The site on protein FAM136A poses a mixed chemical problem: its helices scatter hydrophobic side chains among glutamines and charged residues, beside a loop with exposed backbone. A binder has to cover the greasy patches while leaving the polar groups with partners.

Target sequence: MTEAQFQQAVNSLQRAVNSVQDALENKLLRKVQKDTFLCSAKCCDTTSTRQDLQQCLSACAQPLMETEQRVKVQFEEFQLRHQRCIQRCQDVAVENLTPSSSERDRERAGEKLRKCAIECCTSYEKQIPQLQKNIMNS

Starting minibinder: MSSLTEEQRERRLRRRARQLGYIFGYDDDEVEEILKKLNDESGGDDDPDDLWIKFFKYILSQQ

Structure prediction before any mutation:
Amino acid sequence: MTEAQFQQAVNSLQRAVNSVQDALENKLLRKVQKDTFLCSAKCCDTTSTRQDLQQCLSACAQPLMETEQRVKVQFEEFQLRHQRCIQRCQDVAVENLTPSSSERDRERAGEKLRKCAIECCTSYEKQIPQLQKNIMNS
Amino acid sequence: MSSLTEEQRERRLRRRARQLGYIFGYDDDEVEEILKKLNDESGGDDDPDDLWIKFFKYILSQQ
């Protein structure tokens, strides 16, 4: 395993995350935002007091707020799971190291860590299509 | 999600950063210098878990 392979895996995962975030913005959030604007426009026609207008507008915004929060939580949970995968890689790699370990033992631990971290990136990249489906279908 | 306090997450960050440094030949002073540099590049407001991930990526890229 080389340094270039880890950087490639990190970049590939980041590109996949960015791509799904862009797709959700364009396919999900933009549609919900449009529905919010249409609902809000009706409030201007159907309410007669400033207080009633504000209450109407707040109700129209609820689906957008809930959708934005759902998307945010899902990506935060995904990122936390990936971070835990990498944390486990480090924990396993240092499991047998001591302050007196040789340079060769440390180099072996580094190779093990790098390989494990690459596998975390590729494994989590493969989960992204299902993450997108889960968010879109909720 | 962590039930740890901010102080506990800071201690975890330092422990893990030093372990990673040991693996790749960085002493504790070098580790602290790199963490400071990375935090400053982000405006000084990084959450400890986010800073650890930045440090991890930096070390594995082998500067």
């Amino acid at each position: 395993m080389t340094e270039a392979q880890f950087q490639q895996a990190v970049n590939s995962l980041q590109r996949a995350v960015n791509s799904v975030q862009d797709a959700l913005e364009n396919k999900l959030l933009r549609k919900v935002q449009k529905d919010t604007f249409l609902c809000s426009a009706k409030c201007c026609d159907t309410t007669s007091t400033r207080q009633d207008l504000q209450q109407c507008l707040s109700a129209c915004a609820q689906p957008l707020m809930e959708t934005e929060q759902r998307v945010k939580v899902q990506f935060e949970e995904f990122q936390l799971r990936h971070q835990r995968c990498i944390q486990r890689c480090q924990d396993v790699a240092v499991e047998n190291l001591t302050p007196s370990s040789s340079e060769r033992d440390r180099e072996r631990a580094g190779e093990k860590l790098r390989k494990c971290a690459i596998e975390c990136c590729t494994s989590y990249e493969k989960q992204i299509p299902q993450l997108q489906k889960n968010i879109m279908n909720s | 999600m962590s039930s740890l306090t901010e102080e506990q997450r800071e201690r975890r960050l330092r422990r893990r950063a030093r372990q990673l440094g040991y693996i790749f030949g960085y002493d504790d002073d070098e580790v602290e210098e790199i963490l400071k540099k990375l935090n400053d590049e982000s405006g000084g407001d990084d959450d400890p878990d986010d800073l650890w991930i930045k440090f991890f990526k930096y070390i594995l890229s082998q500067q």

All structures here are models, and every binding outcome is a prediction drawn from them, not a measurement.

At the start, the binder's helix 1 runs past target Q90 and V94 to the loop around P99, while helix 3 lies against target F6 and I86.

## Round 1: S61K

S61K sends computed binding sharply down. The serine, on helix 3, only grazes target E3 and Q7, and the lysine variant cannot be placed reliably. A long side chain may not fit there, so the starting design remains the current lead.

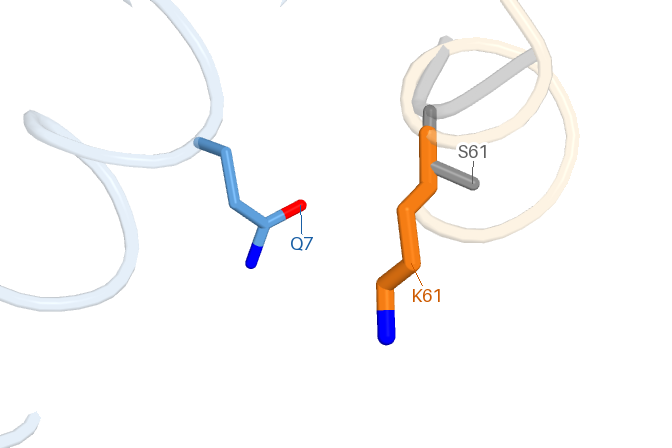
S61K laid onto the earlier pose near target Q7, with the old side chain gray, the new one orange and target residues blue. These views use one predicted model apiece and draw its polar contacts as dashes; the discussion ignores those that don't recur across predictions.

## Round 2: Q19N+Q62K

Q19N+Q62K ranks far lower and is dropped. Binder Q19 hydrogen-bonds to target Q90 and rests on V94, whereas binder Q62 just brushes target E3. The variant has no dependable pose. Asparagine may be too short for those contacts, though the lysine could also be responsible.

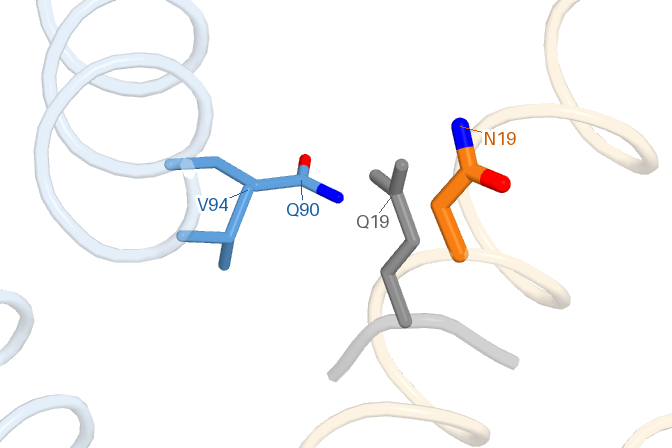
Q19N beside target Q90 and V94.

## Round 3: K54N+Q63H

K54N+Q63H is predicted to be helpful and becomes the current lead. Position 54, on helix 3, has no lasting contact before or after. The previously unengaged C-terminal residue gains a backbone hydrogen bond to target R114. That may secure the tail, but neither mutation is tested alone.

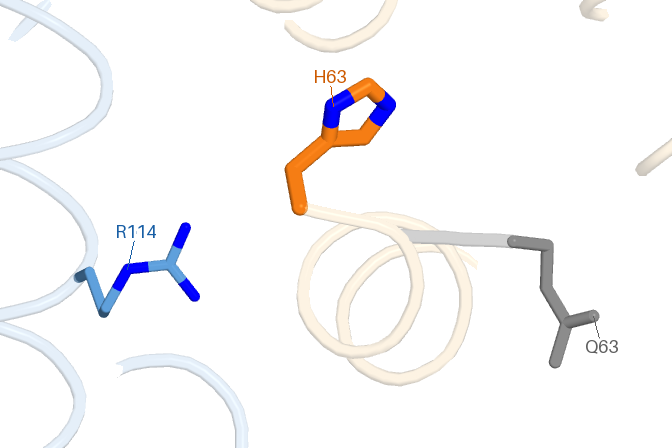
Q63H near target R114, with the old binder laid onto the new pose.

## Round 4: Y22A+W52F

With Y22A+W52F, computed binding falls steeply, and the current lead stands. Binder Y22 hydrogen-bonds to the backbone of target T98, P99 and S101 and leans on R106, while binder W52 covers target I86 and Q87. Shrinking both probably weakens the hold of both helices, and no convincing complex emerges.

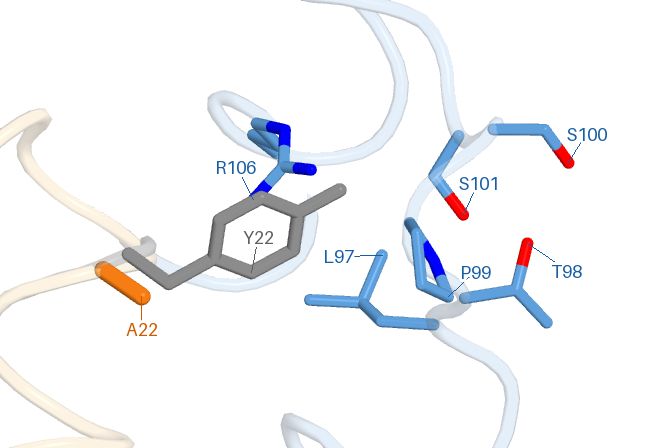
Y22A beside target L97 through S101 and R106.

## Round 5: K57F

K57F ranks higher and is carried forward. On helix 3, the lysine lay against target V10; the phenylalanine meets target F6, a contact that binder F56 gives up. Binder Q19 and I23 also pick up target V94 and L97, respectively. An aromatic ring plausibly suits this hydrophobic patch better than a charged side chain.

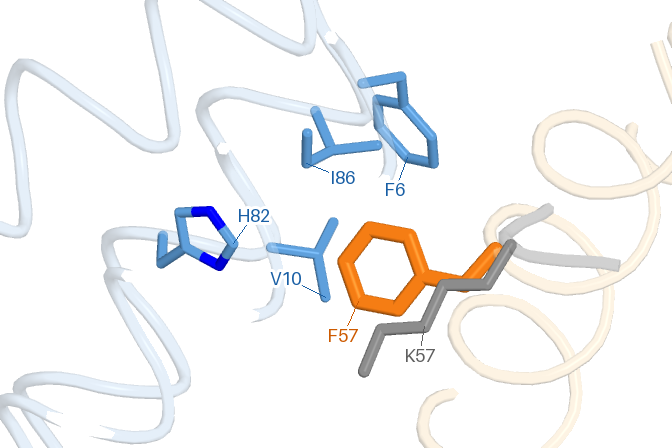
K57F among target F6, V10, H82 and I86.

## Round 6: S3N+D50Q+S61A

S3N+D50Q+S61A leaves computed binding about the same and is not kept. Binder position 3 stays unengaged, and A61 skims target E3, F6 and Q7 as serine did, consistent with a small residue fitting there. Binder Q50 gains hydrogen bonds to target Q79 and Q83, perhaps merely replacing bonds to water.

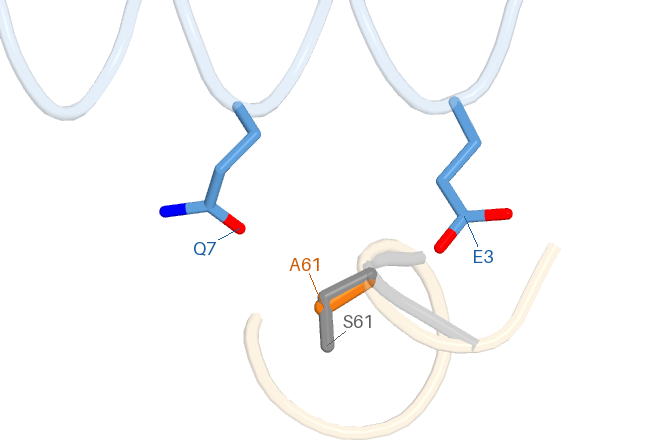
S61A near target E3 and Q7.

## Round 7: Y26V+D50Q+F56I

Y26V+D50Q+F56I takes computed binding up, and all three mutations enter the current lead. Binder loop position 26 makes no stable contact either way, and Q50 hydrogen-bonds to target Q83. The smaller I56 keeps target I86 but loses L113 and A117.

Meanwhile binder F24 reaches target L113, W52 hydrogen-bonds to target Q90, and R16 gains a salt bridge with target D91. The benefit may come from this resettling, which cannot be assigned to one mutation.

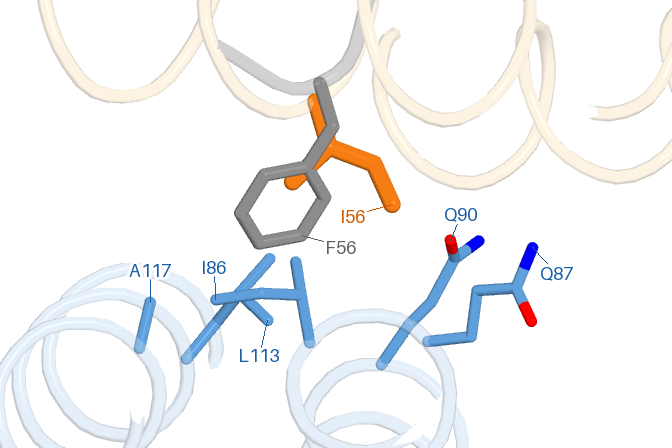
F56I among target I86, Q87, Q90, L113 and A117.

## Round 8: R16F+Y22F+F57R

R16F+Y22F+F57R is predicted to be very harmful and is discarded. It removes the charge that pairs with target D91 and the hydroxyl facing the target loop, and puts a charge where F57 met target F6, V10 and I86. Any of these could explain why the model finds no clear binding position.

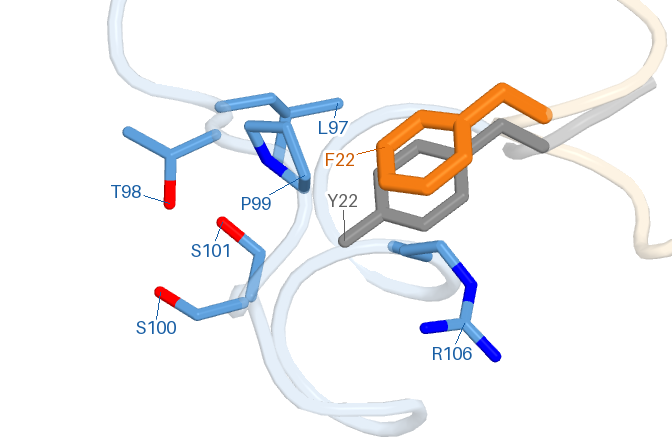
Y22F beside target L97 through S101 and R106.

## Round 9: I53V

I53V ranks higher and joins the current lead. Valine, one carbon smaller, touches the same target residues: Q83, I86 and Q87. Binder D49 gains a backbone hydrogen bond to target Q87, although binder I23, F24 and F57 lose some packing. The trimmed side chain may let this end of helix 3 sit closer.

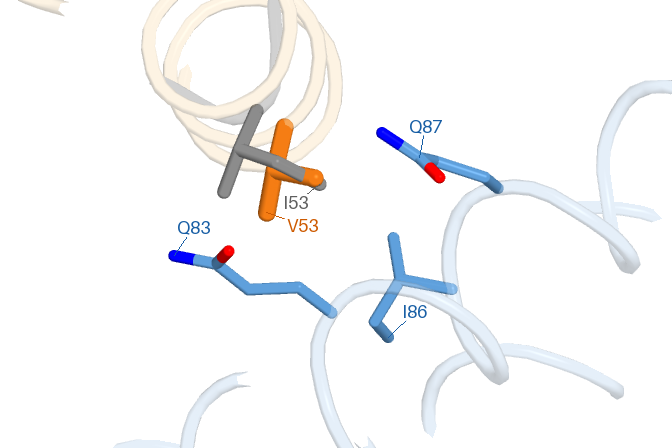
I53V against target Q83, I86 and Q87.

## Round 10: L20F

After L20F, computed binding is far down, so leucine stays. It sits on helix 1 against target Q90, and the phenylalanine variant docks in no trustworthy way. The rigid ring is probably too bulky for that space.

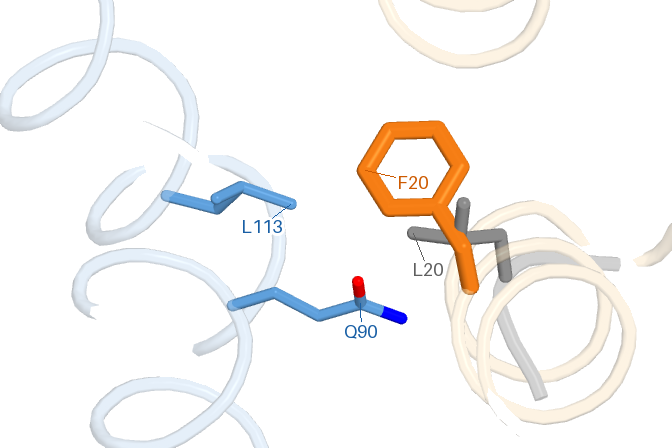
L20F near target Q90 and L113.

## Round 11: V53N

V53N is predicted to be harmful, and valine is retained. Asparagine keeps target Q83 but loses I86 and Q87, and the backbone bond from binder D49 disappears, despite some packing regained elsewhere. Taken with I53V, this suggests a position that prefers something both compact and nonpolar.

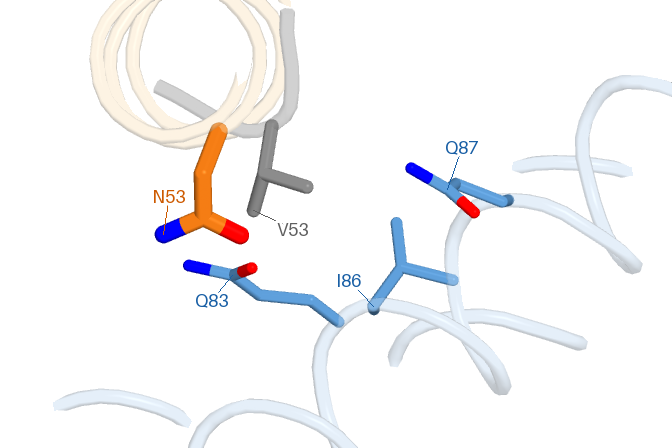
V53N beside target Q83, I86 and Q87.

## Round 12: I23Q+D49Q+H63E

I23Q+D49Q+H63E ranks far below the current lead and is set aside. Binder I23 nestles against target L97 and A109, while D49 and H63 make backbone bonds to target Q87 and R114. An amide in that greasy niche is a plausible cost, but with combined mutations and an uncertain pose, the cause stays open.

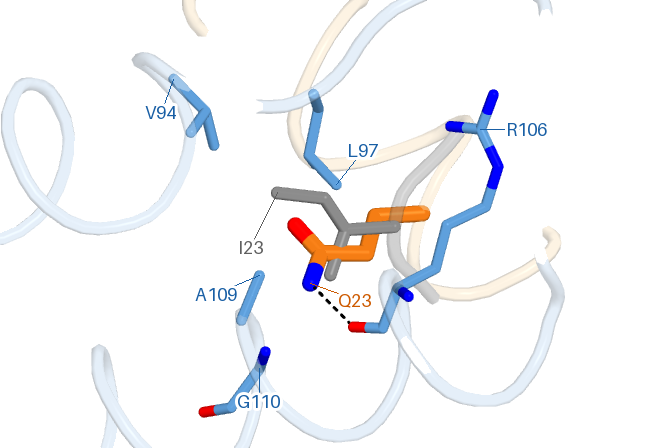
I23Q among target V94, L97, R106, A109 and G110.

## Round 13: Y22M+I23V+D49N

Y22M+I23V+D49N brings computed binding down and is not adopted. Methionine loses the tyrosine's hydrogen bonds to the target loop, valine hardly reaches target L97 and A109, and N49 lacks the backbone bond to target Q87. All three contacts loosen, so the cost may be shared.

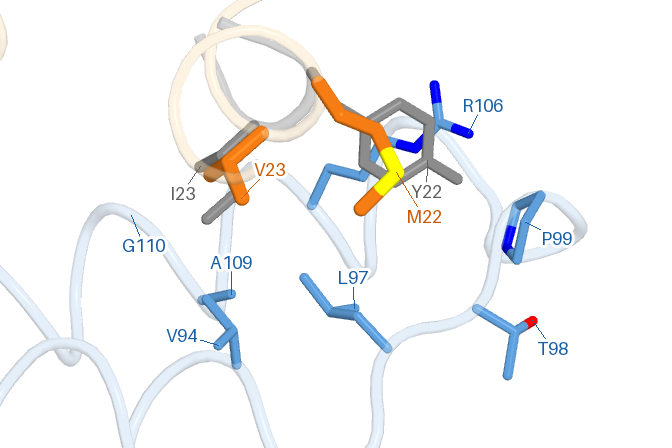
Y22M+I23V with target V94, L97, T98, P99, R106, A109 and G110.

## Round 14: F24I+I56V

F24I+I56V is predicted to be strongly harmful, leaving the current lead unchanged. Binder F24 lies over target G110, and I56 against target I86. Both replacements are smaller and may leave gaps, though there is no reliable pose to confirm it.

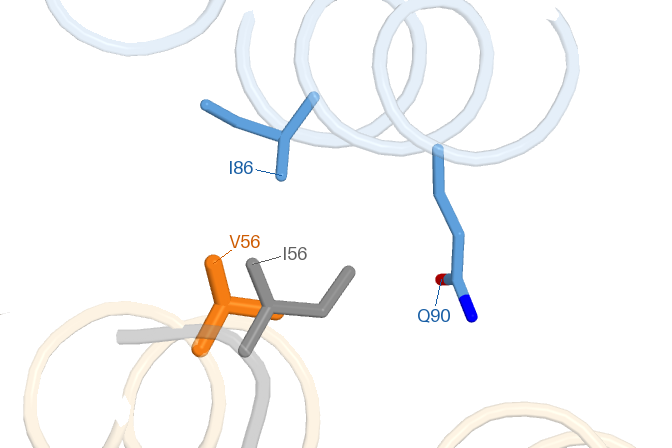
I56V near target I86 and Q90.

## Round 15: Q50E

Q50E is predicted to be harmless but no help, so glutamine stays. Either side chain makes only glancing contact with target Q83, suggesting that this edge of helix 3 is exposed enough to tolerate a charge.

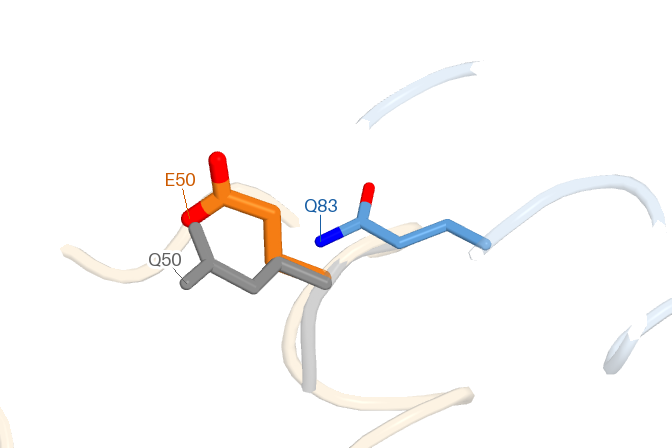
Q50E beside target Q83.

## Round 16: W52F+I56F

W52F+I56F ranks much lower and is dropped. F52 lacks the indole NH, loses the hydrogen bond to target Q90 and scarcely meets the surface. F56 regains target L113 and A117, but binder V53 loses target I86 and Q87, and D49 loses its backbone bond. Earlier leads carried F56, which casts suspicion on W52F, although F56 may fit less well alongside V53.

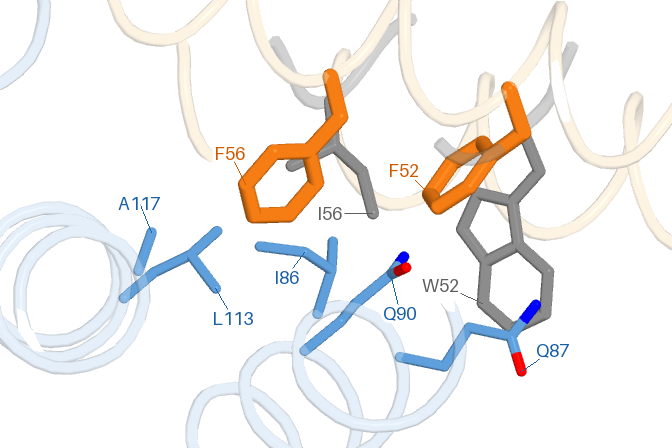
W52F+I56F among target I86, Q87, Q90, L113 and A117.

## Round 17: R16Y+L20D+I56K

With R16Y+L20D+I56K, computed binding goes far down, and none of the mutations is kept. Tyrosine cannot form the salt bridge to target D91, and charges replace the nonpolar side chains against target Q90 and I86. Burying them is probably costly, and the model settles on no credible arrangement.

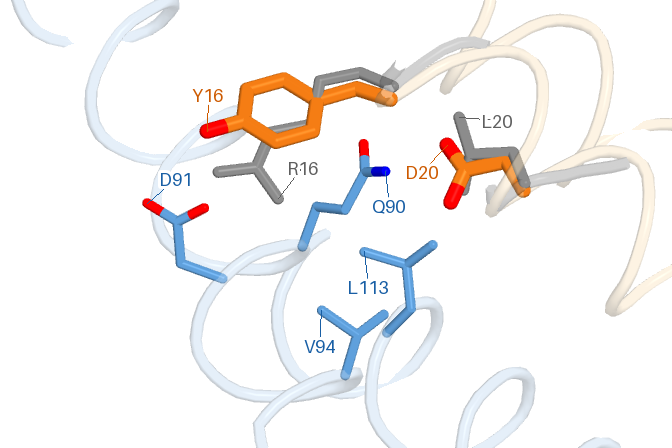
R16Y+L20D laid onto the earlier pose near target Q90, D91, V94 and L113.

## What the target wants

The best design is the round 9 lead, Y26V+D50Q+I53V+K54N+F56I+K57F+Q63H. Its computed binding is far above that of the start, and its interface is confidently modelled.

Final sequence: MSSLTEEQRERRLRRRARQLGYIFGVDDDEVEEILKKLNDESGGDDDPDQLWVNFIFYILSQH

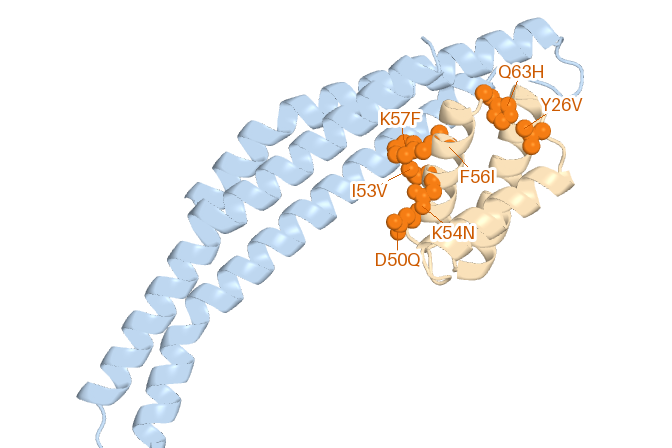
The final complex, with the target pale blue, the binder pale orange and side chains that differ from the start as orange spheres.

On binder helix 3, the predictions favor a closely fitted hydrophobic face: an aromatic at 57 against target F6, and a compact nonpolar residue at 53 against target I86. Both rest on single mutations. Combined mutations also point to tryptophan at 52, hydrogen-bonded to target Q90, with isoleucine at 56 nearby.

On helix 1, they favor leucine over a bulky ring at 20. Less directly, they support arginine at 16 for target D91, glutamine at 19 for target Q90, tyrosine at 22 for the target loop's backbone, and hydrophobic I23 and F24.

At the binder's rim, position 50 accepts an amide or an acid, 61 appears to prefer a small residue, and H63 offers a backbone bond to target R114. The predictions argue against putting polar or charged groups on the hydrophobic face, stripping the hydrogen-bonding aromatics, or assuming that a larger side chain will pack better.